Redesigning a Small Binder for a Flavodoxin-Like Protein

How does a small protein hold a surface that is oily in one place and charged in the next? The target here is a flavodoxin-like fold domain-containing protein from Gammaproteobacteria. Its site combines a greasy patch of proline, leucine, isoleucine and methionine with a helix bearing glutamates, and beside them runs a stretch of chain whose backbone can pair with a strand. A binder must bury oily side chains, answer the negative charge and satisfy the exposed backbone, all at once.

Target sequence: MSKILIICAHPNLRKSRLNRALVQIASTLRDVEVHDLYQHYPHFDIDINAEQTRLTNASAVIFLHPIYWYSCPALMKEWIDTVLQQGFAFGRNGTKLAGKHWLSVISTGGDKDAYCDSGTHHYGVTEFMIPFERTAHLCGMHYLPPLVCHNADKISDKDISTHCDIFAEMMSELLTGITQEK

Starting binder, 64 residues: MEFSYEVYLSERDDYLMVMVAIRDRNGDYSYFFIRVPKGDDSERRAREAIREVLREYGLDYSDR

Co-folded model of the target and the binder:
Amino acid sequence: MSKILIICAHPNLRKSRLNRALVQIASTLRDVEVHDLYQHYPHFDIDINAEQTRLTNASAVIFLHPIYWYSCPALMKEWIDTVLQQGFAFGRNGTKLAGKHWLSVISTGGDKDAYCDSGTHHYGVTEFMIPFERTAHLCGMHYLPPLVCHNADKISDKDISTHCDIFAEMMSELLTGITQEK
Amino acid sequence: MEFSYEVYLSERDDYLMVMVAIRDRNGDYSYFFIRVPKGDDSERRAREAIREVLREYGLDYSDR
Repeated sequence: MSKILIICAHPNLRKSRLNRALVQIASTLRDVEVHDLYQHYPHFDIDINAEQTRLTNASAVIFLHPIYWYSCPALMKEWIDTVLQQGFAFGRNGTKLAGKHWLSVISTGGDKDAYCDSGTHHYGVTEFMIPFERTAHLCGMHYLPPLVCHNADKISDKDISTHCDIFAEMMSELLTGITQEK
Repeated sequence: MEFSYEVYLSERDDYLMVMVAIRDRNGDYSYFFIRVPKGDDSERRAREAIREVLREYGLDYSDR
């Protein structure tokens, strides 16, 4: 039984050294399930009941994906739109996700200098992730600071290792039981 | 404001793990993981460690 569910939504995972390394680290952990959406649903034929069961059994959900058009790949959006139903994830009696943690792990093709006030994209990645933050809050989930991995196509092995170390520690915290201090 | 922060704790067998996530004005996070050995004053030492990290960014830790 997994305590962390990783929703991996990468249409071209084999070509991403960074995302493969992140998935590999996660796959070594007993209480972590890596669920590769594009591998499992190549035709976008999401089994809603199976996905809701996976979610119910998890205490934390990690969305691992590249940024596509300032958002996420299409299958991740389809998964969110169809799986996070009223009466399950939100609305009247929709408390199945309440108290669970949401961690976004996002990769970009561009460097972090492009994702700033003076950069090409004007905003940081975390600002583009606000719809997911609000989705998590609507579902009663605890949204954690996103892990953003810039420059995925040109990233060095050293930087991959650094991101993997942070990711491994964050997963360890989620498996142990993390509490926000205020 | 240029920086903000979030602090998270988890409890292990012989230490507290403190995660300090510092957010800059562009929304980029820096993460600091601090092990605080358990003991009679571990909560105080955790707060001191948090303040030390935050001081480097000109931030004050609210200890309520």

All structures and binding outcomes described here are computed, not measured in an experiment. Each variant is compared with the parent, the best design so far, and its edits carry forward only if it is predicted to beat that parent.

1. What happens with L9Y + R64Q? In the parent, the binder's Leu9 sits on the first strand, pairing backbone to backbone with the target's Thr179 and resting against Glu181. Arg64, near the chain's end, has no steady contact. Result: the variant is expected to be a stronger binder, and becomes the parent. Tyr9 keeps the backbone pairing and adds a hydrogen bond to Glu181, while Gln64 only grazes Lys182. Tyrosine's polar hydroxyl beside a glutamate is a likely reason, though the edits are not separated.

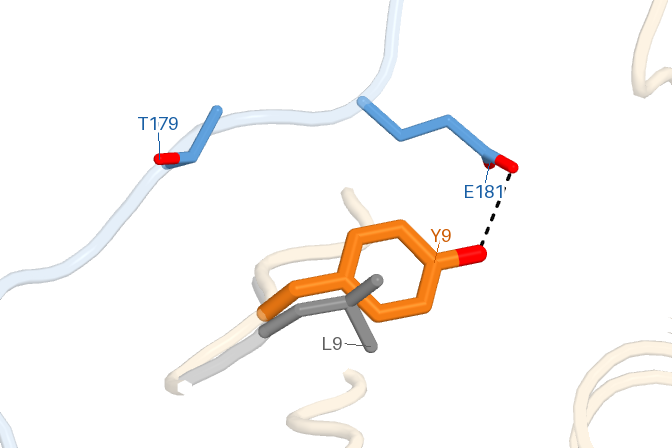
Close-up of L9Y near target residues Thr179 and Glu181, with the old side chain gray, the new one orange and the target blue. Here and below, any dashes link polar atoms that lie close in one sampled model; some don't hold up in repeat predictions, and the text doesn't count them.

2. Can position 9 carry a positive charge, in E6D + Y9R? The binder's Tyr9 now bonds to the target's Glu181, and Glu6, on the same strand, lightly touches Pro145 and Gln180. Result: the variant far underperforms the parent in silico, and the parent stays. The model finds no trustworthy placement, so there are no new contacts to read. Arginine's charge should suit Glu181, so simple charge matching does not explain this outcome.

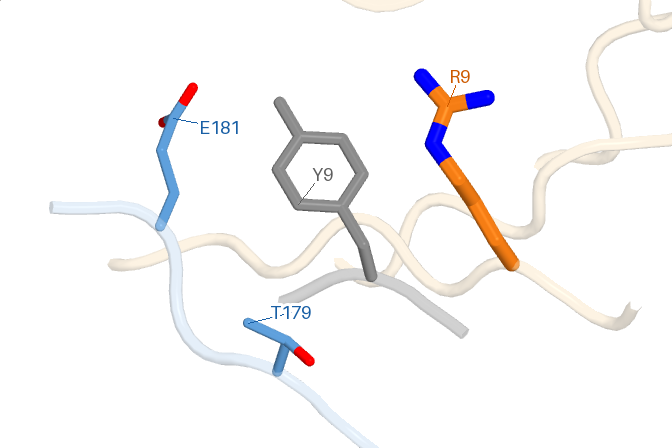
Close-up of Y9R, laid onto the earlier design's pose, near target residues Thr179 and Glu181.

3. How much do the aromatic rings on strand 3 matter, in Y31L + F33Y? The binder's Tyr31 lies against the target's Pro145, Leu147 and Met170 and bonds to the backbone of Pro145. Phe33 covers Glu169, Met170 and Glu173. Result: predicted affinity decreases sharply, and the parent is kept. Leu31 makes only light contact with Pro145, Ile166 and Met170, while Tyr33 still covers the two glutamates but not Met170. Leucine, smaller and without a ring, probably fills the oily patch less well.

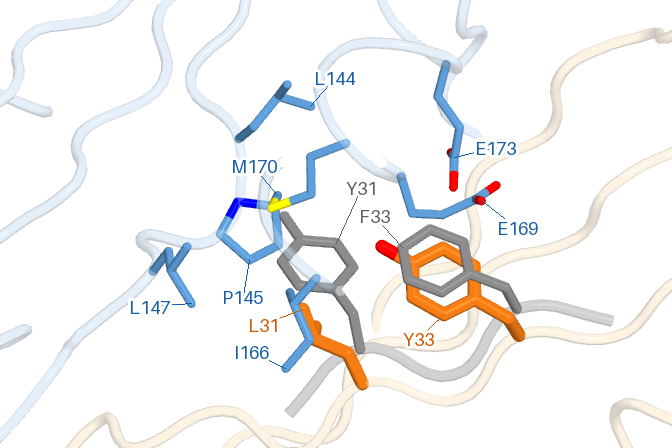
Close-up of Y31L and F33Y near target residues Pro145, Leu147, Ile166, Glu169, Met170 and Glu173.

4. What if the ring at 31 stays but its hydroxyl goes, in E11P + Y31F + Q64R? Besides Tyr31's contacts, the parent has Glu11 brushing the target's Thr176 and Gly177, and Gln64 brushing Lys182. Result: the combination is predicted to be very harmful and is dropped. No reliable pose emerges, and with three edits made together, nothing shows which of them matters.

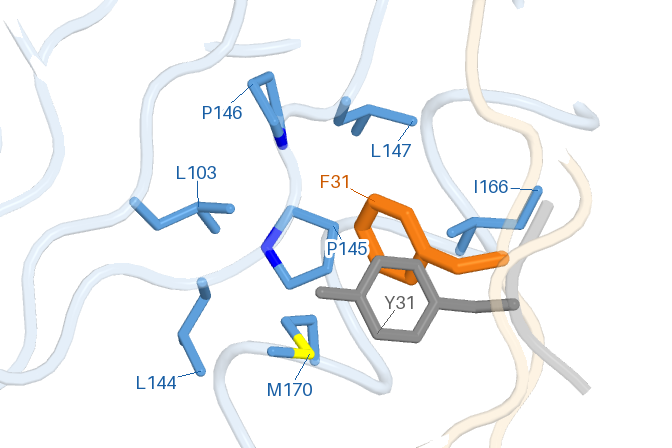
Close-up of Y31F near target residues Pro145, Leu147, Ile166 and Met170.

5. Can the turn into strand 3 be rewritten, as N26D + D28Y + Y29D? In the parent, the binder's Asn26 rests on the target's Lys112 and Cys116. Asp28 forms a salt bridge with Lys112 and a hydrogen bond to His150, and Tyr29 covers Thr126, Pro145 and Pro146. Result: the variant is expected to be a much weaker binder, and the parent stands. The binder is modelled in a different pose, where Tyr28 meets the target's Arg14 and Arg20 and Asp29 pairs with Arg17 but lies near the like-charged Asp157. Asp26 touches nothing steadily. Charged aspartate is probably a poor substitute for tyrosine against the two prolines.

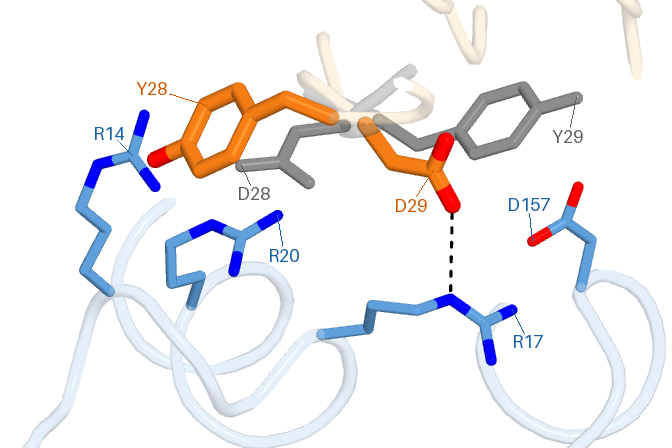
Close-up of D28Y and Y29D, with the old binder laid onto the new pose, near target residues Arg14, Arg17, Arg20 and Asp157.

6. Does the oily patch accept a charge, in S10T + R23H + Y31R? The binder's Ser10 bonds to the target's Glu173 and sits on Thr176, Arg23 skims Thr126 and Glu127, and Tyr31 fills the patch around Pro145, Leu147 and Met170. Result: the edits are expected to reduce affinity greatly, so none is kept. The pose is no longer dependable. A charged arginine among oily neighbors is a plausible cause, but the other edits could contribute.

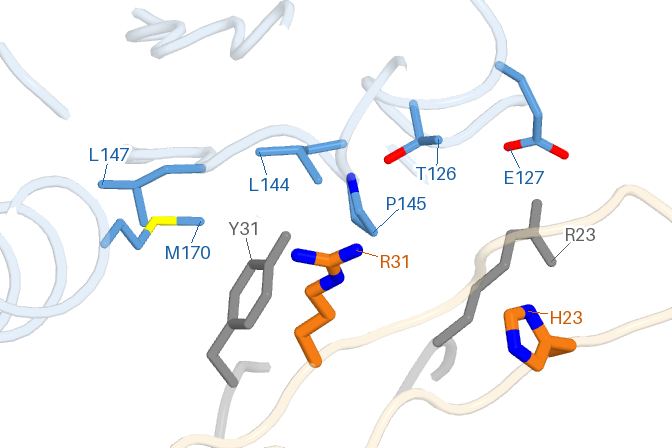
Close-up of R23H and Y31R near target residues Thr126, Glu127, Pro145, Leu147 and Met170.

7. Can an aromatic residue replace the charge at 12, in V7H + R12Y + D63H? The binder's Val7 pairs through its backbone with the target's Glu181. Arg12 forms a salt bridge with Glu173 and bonds to Ser172 and Thr176, and Asp63 just reaches Glu181. Result: the variant underperforms in silico, and the parent remains. Tyr12 bonds to Ser172, Glu173 and Thr176, but His7 loses the backbone pairing and His63 has no steady contact. Losing a positive charge beside the acidic helix may also count, though the edits are not separated.

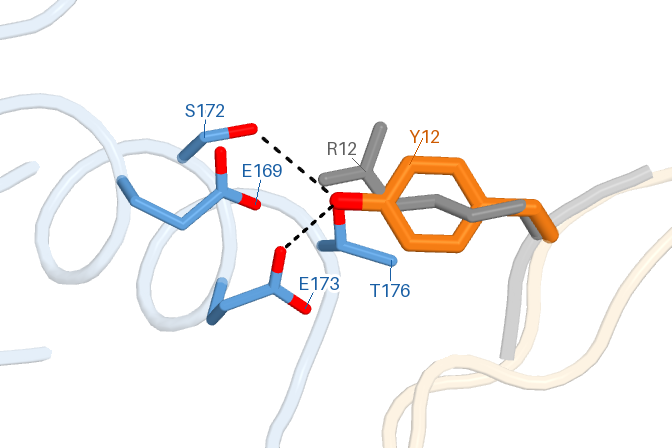
Close-up of R12Y near target residues Glu169, Ser172, Glu173 and Thr176.

8. What about V7A + Y8R + R12K? The binder's Tyr8 lies over the target's Leu144, Pro145, Ile178 and Gln180, while Val7 and Arg12 act as before. Result: predicted affinity falls by a large margin, and the parent is unchanged. The model gives no pose worth interpreting. Arginine is likely a poor match for Tyr8's largely oily surroundings, yet no single edit can be blamed.

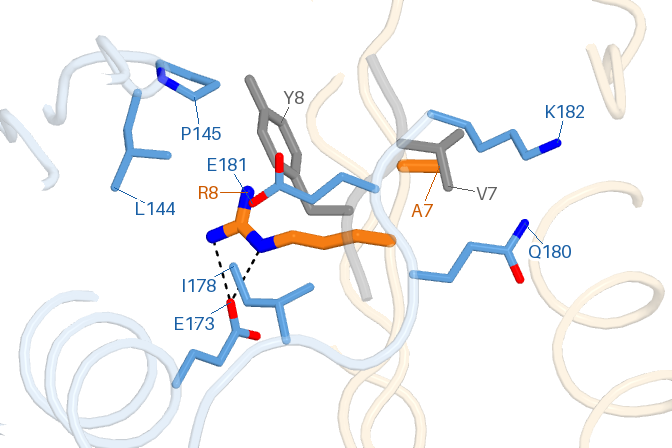
Close-up of V7A and Y8R near target residues Leu144, Pro145, Ile178, Gln180 and Glu181.

9. Now R12K meets two edits seen earlier: R12K + Y31F + Q64R. The parent's Arg12 bridges to the target's Glu173, Tyr31 bonds to the backbone of Pro145, and Gln64 grazes Lys182. Result: the variant outperforms the parent in silico and replaces it. Lys12 keeps its bonds to Ser172 and Thr176 but not the salt bridge. Phe31 gives up its hydrogen bond and adds Ile166 to its oily contacts, and Arg64 bonds to the backbone of Lys182. Phenylalanine's greasier ring probably suits the patch, though the gain belongs to all three edits together.

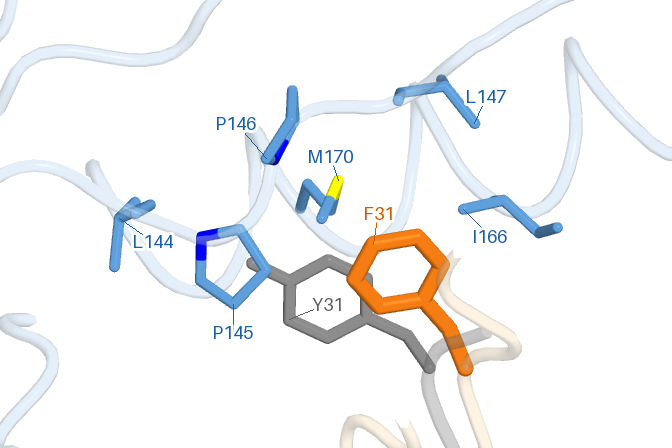
Close-up of Y31F near target residues Pro145, Leu147, Ile166 and Met170.

10. Does E11P fare differently here, in E11P + D28E + S62R? The binder's Glu11 barely meets the target's Thr176 and Gly177, Asp28 rests on Lys112, and Ser62 touches nothing steadily. Result: the edits are predicted to be helpful, and all three carry forward. Pro11 makes a backbone hydrogen bond to Thr176, Glu28 bonds to His150, and Arg62 still has no steady contact. Nearby, Ser10 gains bonds to Thr176 and the backbone of Gly177, and Lys12 gains a salt bridge with Glu169. The contacts do not show which edit matters most.

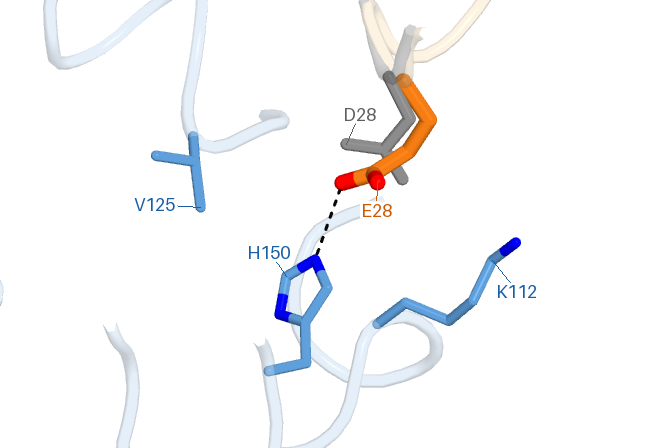
Close-up of D28E near target residues Lys112 and His150.

11. Would arginine at 33 exploit the nearby glutamates, in G27Y + F33R? The binder's Gly27 makes a backbone hydrogen bond to the target's Thr126, and Phe33 covers Ile166, Glu169 and Glu173. Result: the variant is expected to be a far weaker binder and is set aside. Its placement is too uncertain to interpret. Arginine could attract the glutamates but is a poor partner for oily Ile166, which may be part of the cause. G27Y may matter as well.

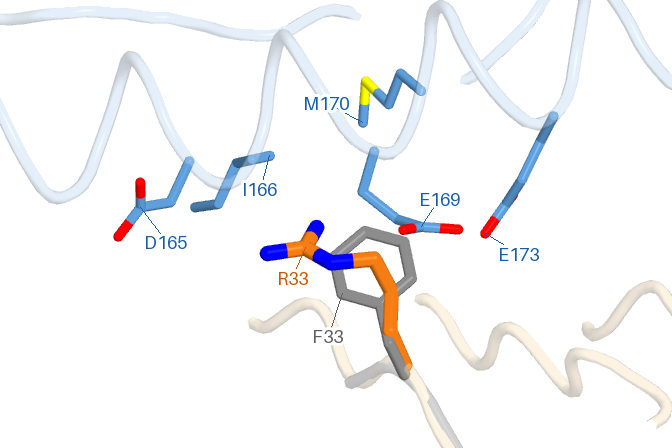
Close-up of F33R, laid onto the earlier design's pose, near target residues Ile166, Glu169, Met170 and Glu173.

12. Can two positive charges enter the first two strands, as V7K + A21R? The binder's Val7 pairs with the target's Glu181, and small Ala21 lies against Pro145. Result: the pair is predicted to be strongly harmful, and the parent holds. Again the model commits to no pose. Large, charged Arg21 may be ill suited to a spot where alanine meets proline, but Lys7 is not ruled out.

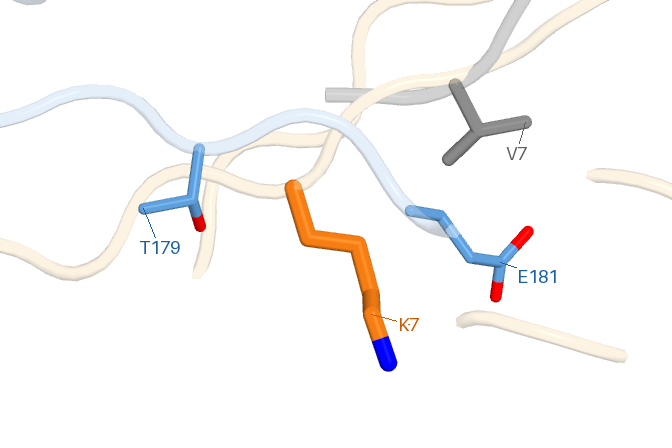
Close-up of V7K, laid onto the earlier design's pose, near target residues Thr179 and Glu181.

13. What do smaller polar side chains do, in V7T + R23Q + F33S? The binder's Val7 and Phe33 hold the contacts already described, and Arg23 only skims the target's Thr126 and Glu127. Result: predicted affinity decreases heavily, and nothing carries over. No convincing pose is found. Serine is too small and polar to replace phenylalanine's cover over Ile166, a likely contributor among three edits.

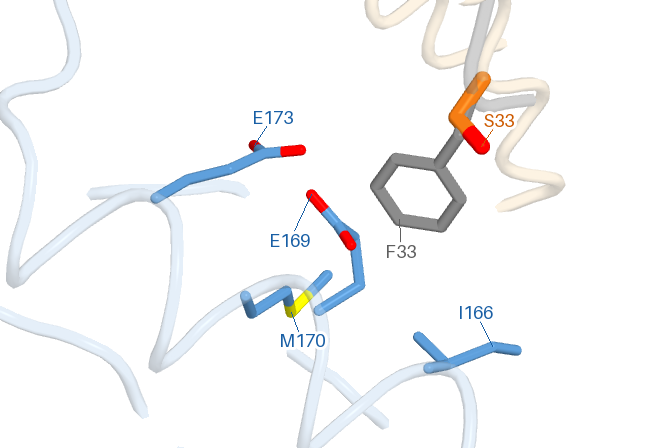
Close-up of F33S, laid onto the earlier design's pose, near target residues Ile166, Glu169, Met170 and Glu173.

14. Could new contacts on strand 1 add up, in E6M + S10K? The binder's Glu6 lightly touches the target's Pro145 and Gln180. Ser10 sits on Glu173 and bonds to Thr176 and the backbone of Gly177. Result: the variant falls far below the parent in silico, and the parent stays. Met6 gains Leu144, Thr179 and Glu181, and Lys10 forms a salt bridge with Glu173. However, the pose shifts, and Val7 loses its pairing with Glu181. The local gains probably do not repay that loss.

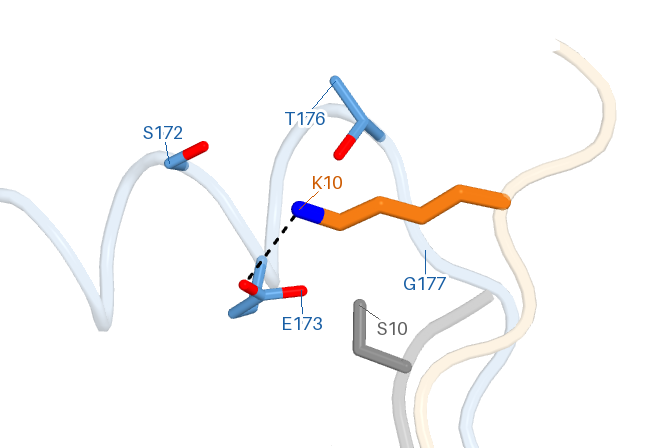
Close-up of S10K, with the old binder laid onto the new pose, near target residues Ser172, Glu173, Thr176 and Gly177.

15. Are conservative swaps safe, in K12R + M19L + Y61F? The binder's Lys12 bridges to the target's Glu169 and bonds to Ser172. Met19 lightly touches Met170, Glu173 and Ile178, and Tyr61 bonds to Glu181. Result: the variant is expected to be a much weaker binder, and its edits are discarded. It yields no settled pose. Arg12 served in an earlier parent, so it is not an obvious culprit. Phe61 cannot make Tyr61's side-chain hydrogen bond, which may contribute.

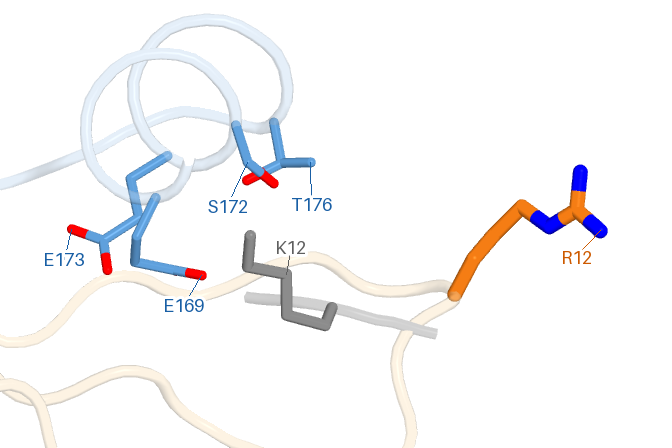
Close-up of K12R, laid onto the earlier design's pose, near target residues Glu169, Ser172, Glu173 and Thr176.

16. Is there room for a large ring at position 6, in E6W + R64K? The binder's Glu6 and Arg64 make only light contacts, with the target's Pro145 and Gln180 and with Lys182. Result: the edits are expected to reduce affinity severely, and the parent is retained. No firm pose appears, and such slight contacts do not explain so large a drop.

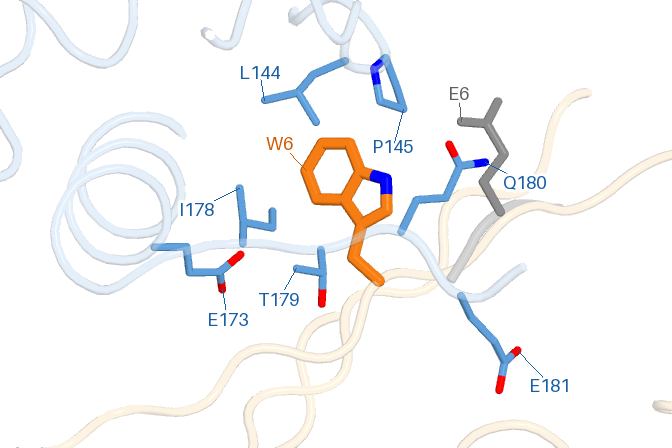
Close-up of E6W, laid onto the earlier design's pose, near target residues Leu144, Pro145, Thr179, Gln180 and Glu181.

The overall best is therefore the design from variant 10, predicted to be a far stronger binder than the start. It differs by L9Y, E11P, R12K, D28E, Y31F and S62R, while position 64 has returned to arginine.

Final binder: MEFSYEVYYSPKDDYLMVMVAIRDRNGEYSFFFIRVPKGDDSERRAREAIREVLREYGLDYRDR

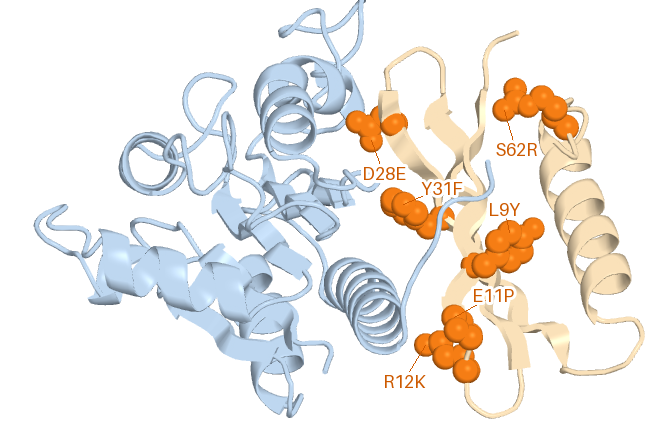
The whole final complex, with the target pale blue, the binder pale orange and the side chains that differ from the start as orange spheres.

What does this target want from a binder? The predictions favor a first strand that pairs with the target's Thr179 and Glu181, with valine at 7, tyrosine at 8 and tyrosine at 9. Histidine, alanine, lysine and threonine at 7 all appear in weaker variants, though never alone. Serine at 10 bonds well beside Thr176 and Gly177, and both replacements tried there come in losing combinations.

The oily patch favors aromatic side chains: phenylalanine at 31 against Pro145, Leu147, Ile166 and Met170, phenylalanine at 33 over Ile166, and tyrosine at 29 on Pro145 and Pro146. Small alanine at 21 also fits against Pro145. Near the acidic helix, a positive side chain at 12 looks suitable, and both lysine and arginine occur in successful parents. An acid at 28 suits the neighborhood of Lys112 and His150.

What is best avoided is arginine at 8, 31 or 33, the loss of the ring at 31 or 33, and anything that disturbs the first strand's pairing. These cautions come from combined edits, so they remain tentative. E11P, Y31F and Q64R make the broader point: they fail together in one parent, yet all sit in the final design. An edit's predicted value depends on its surroundings.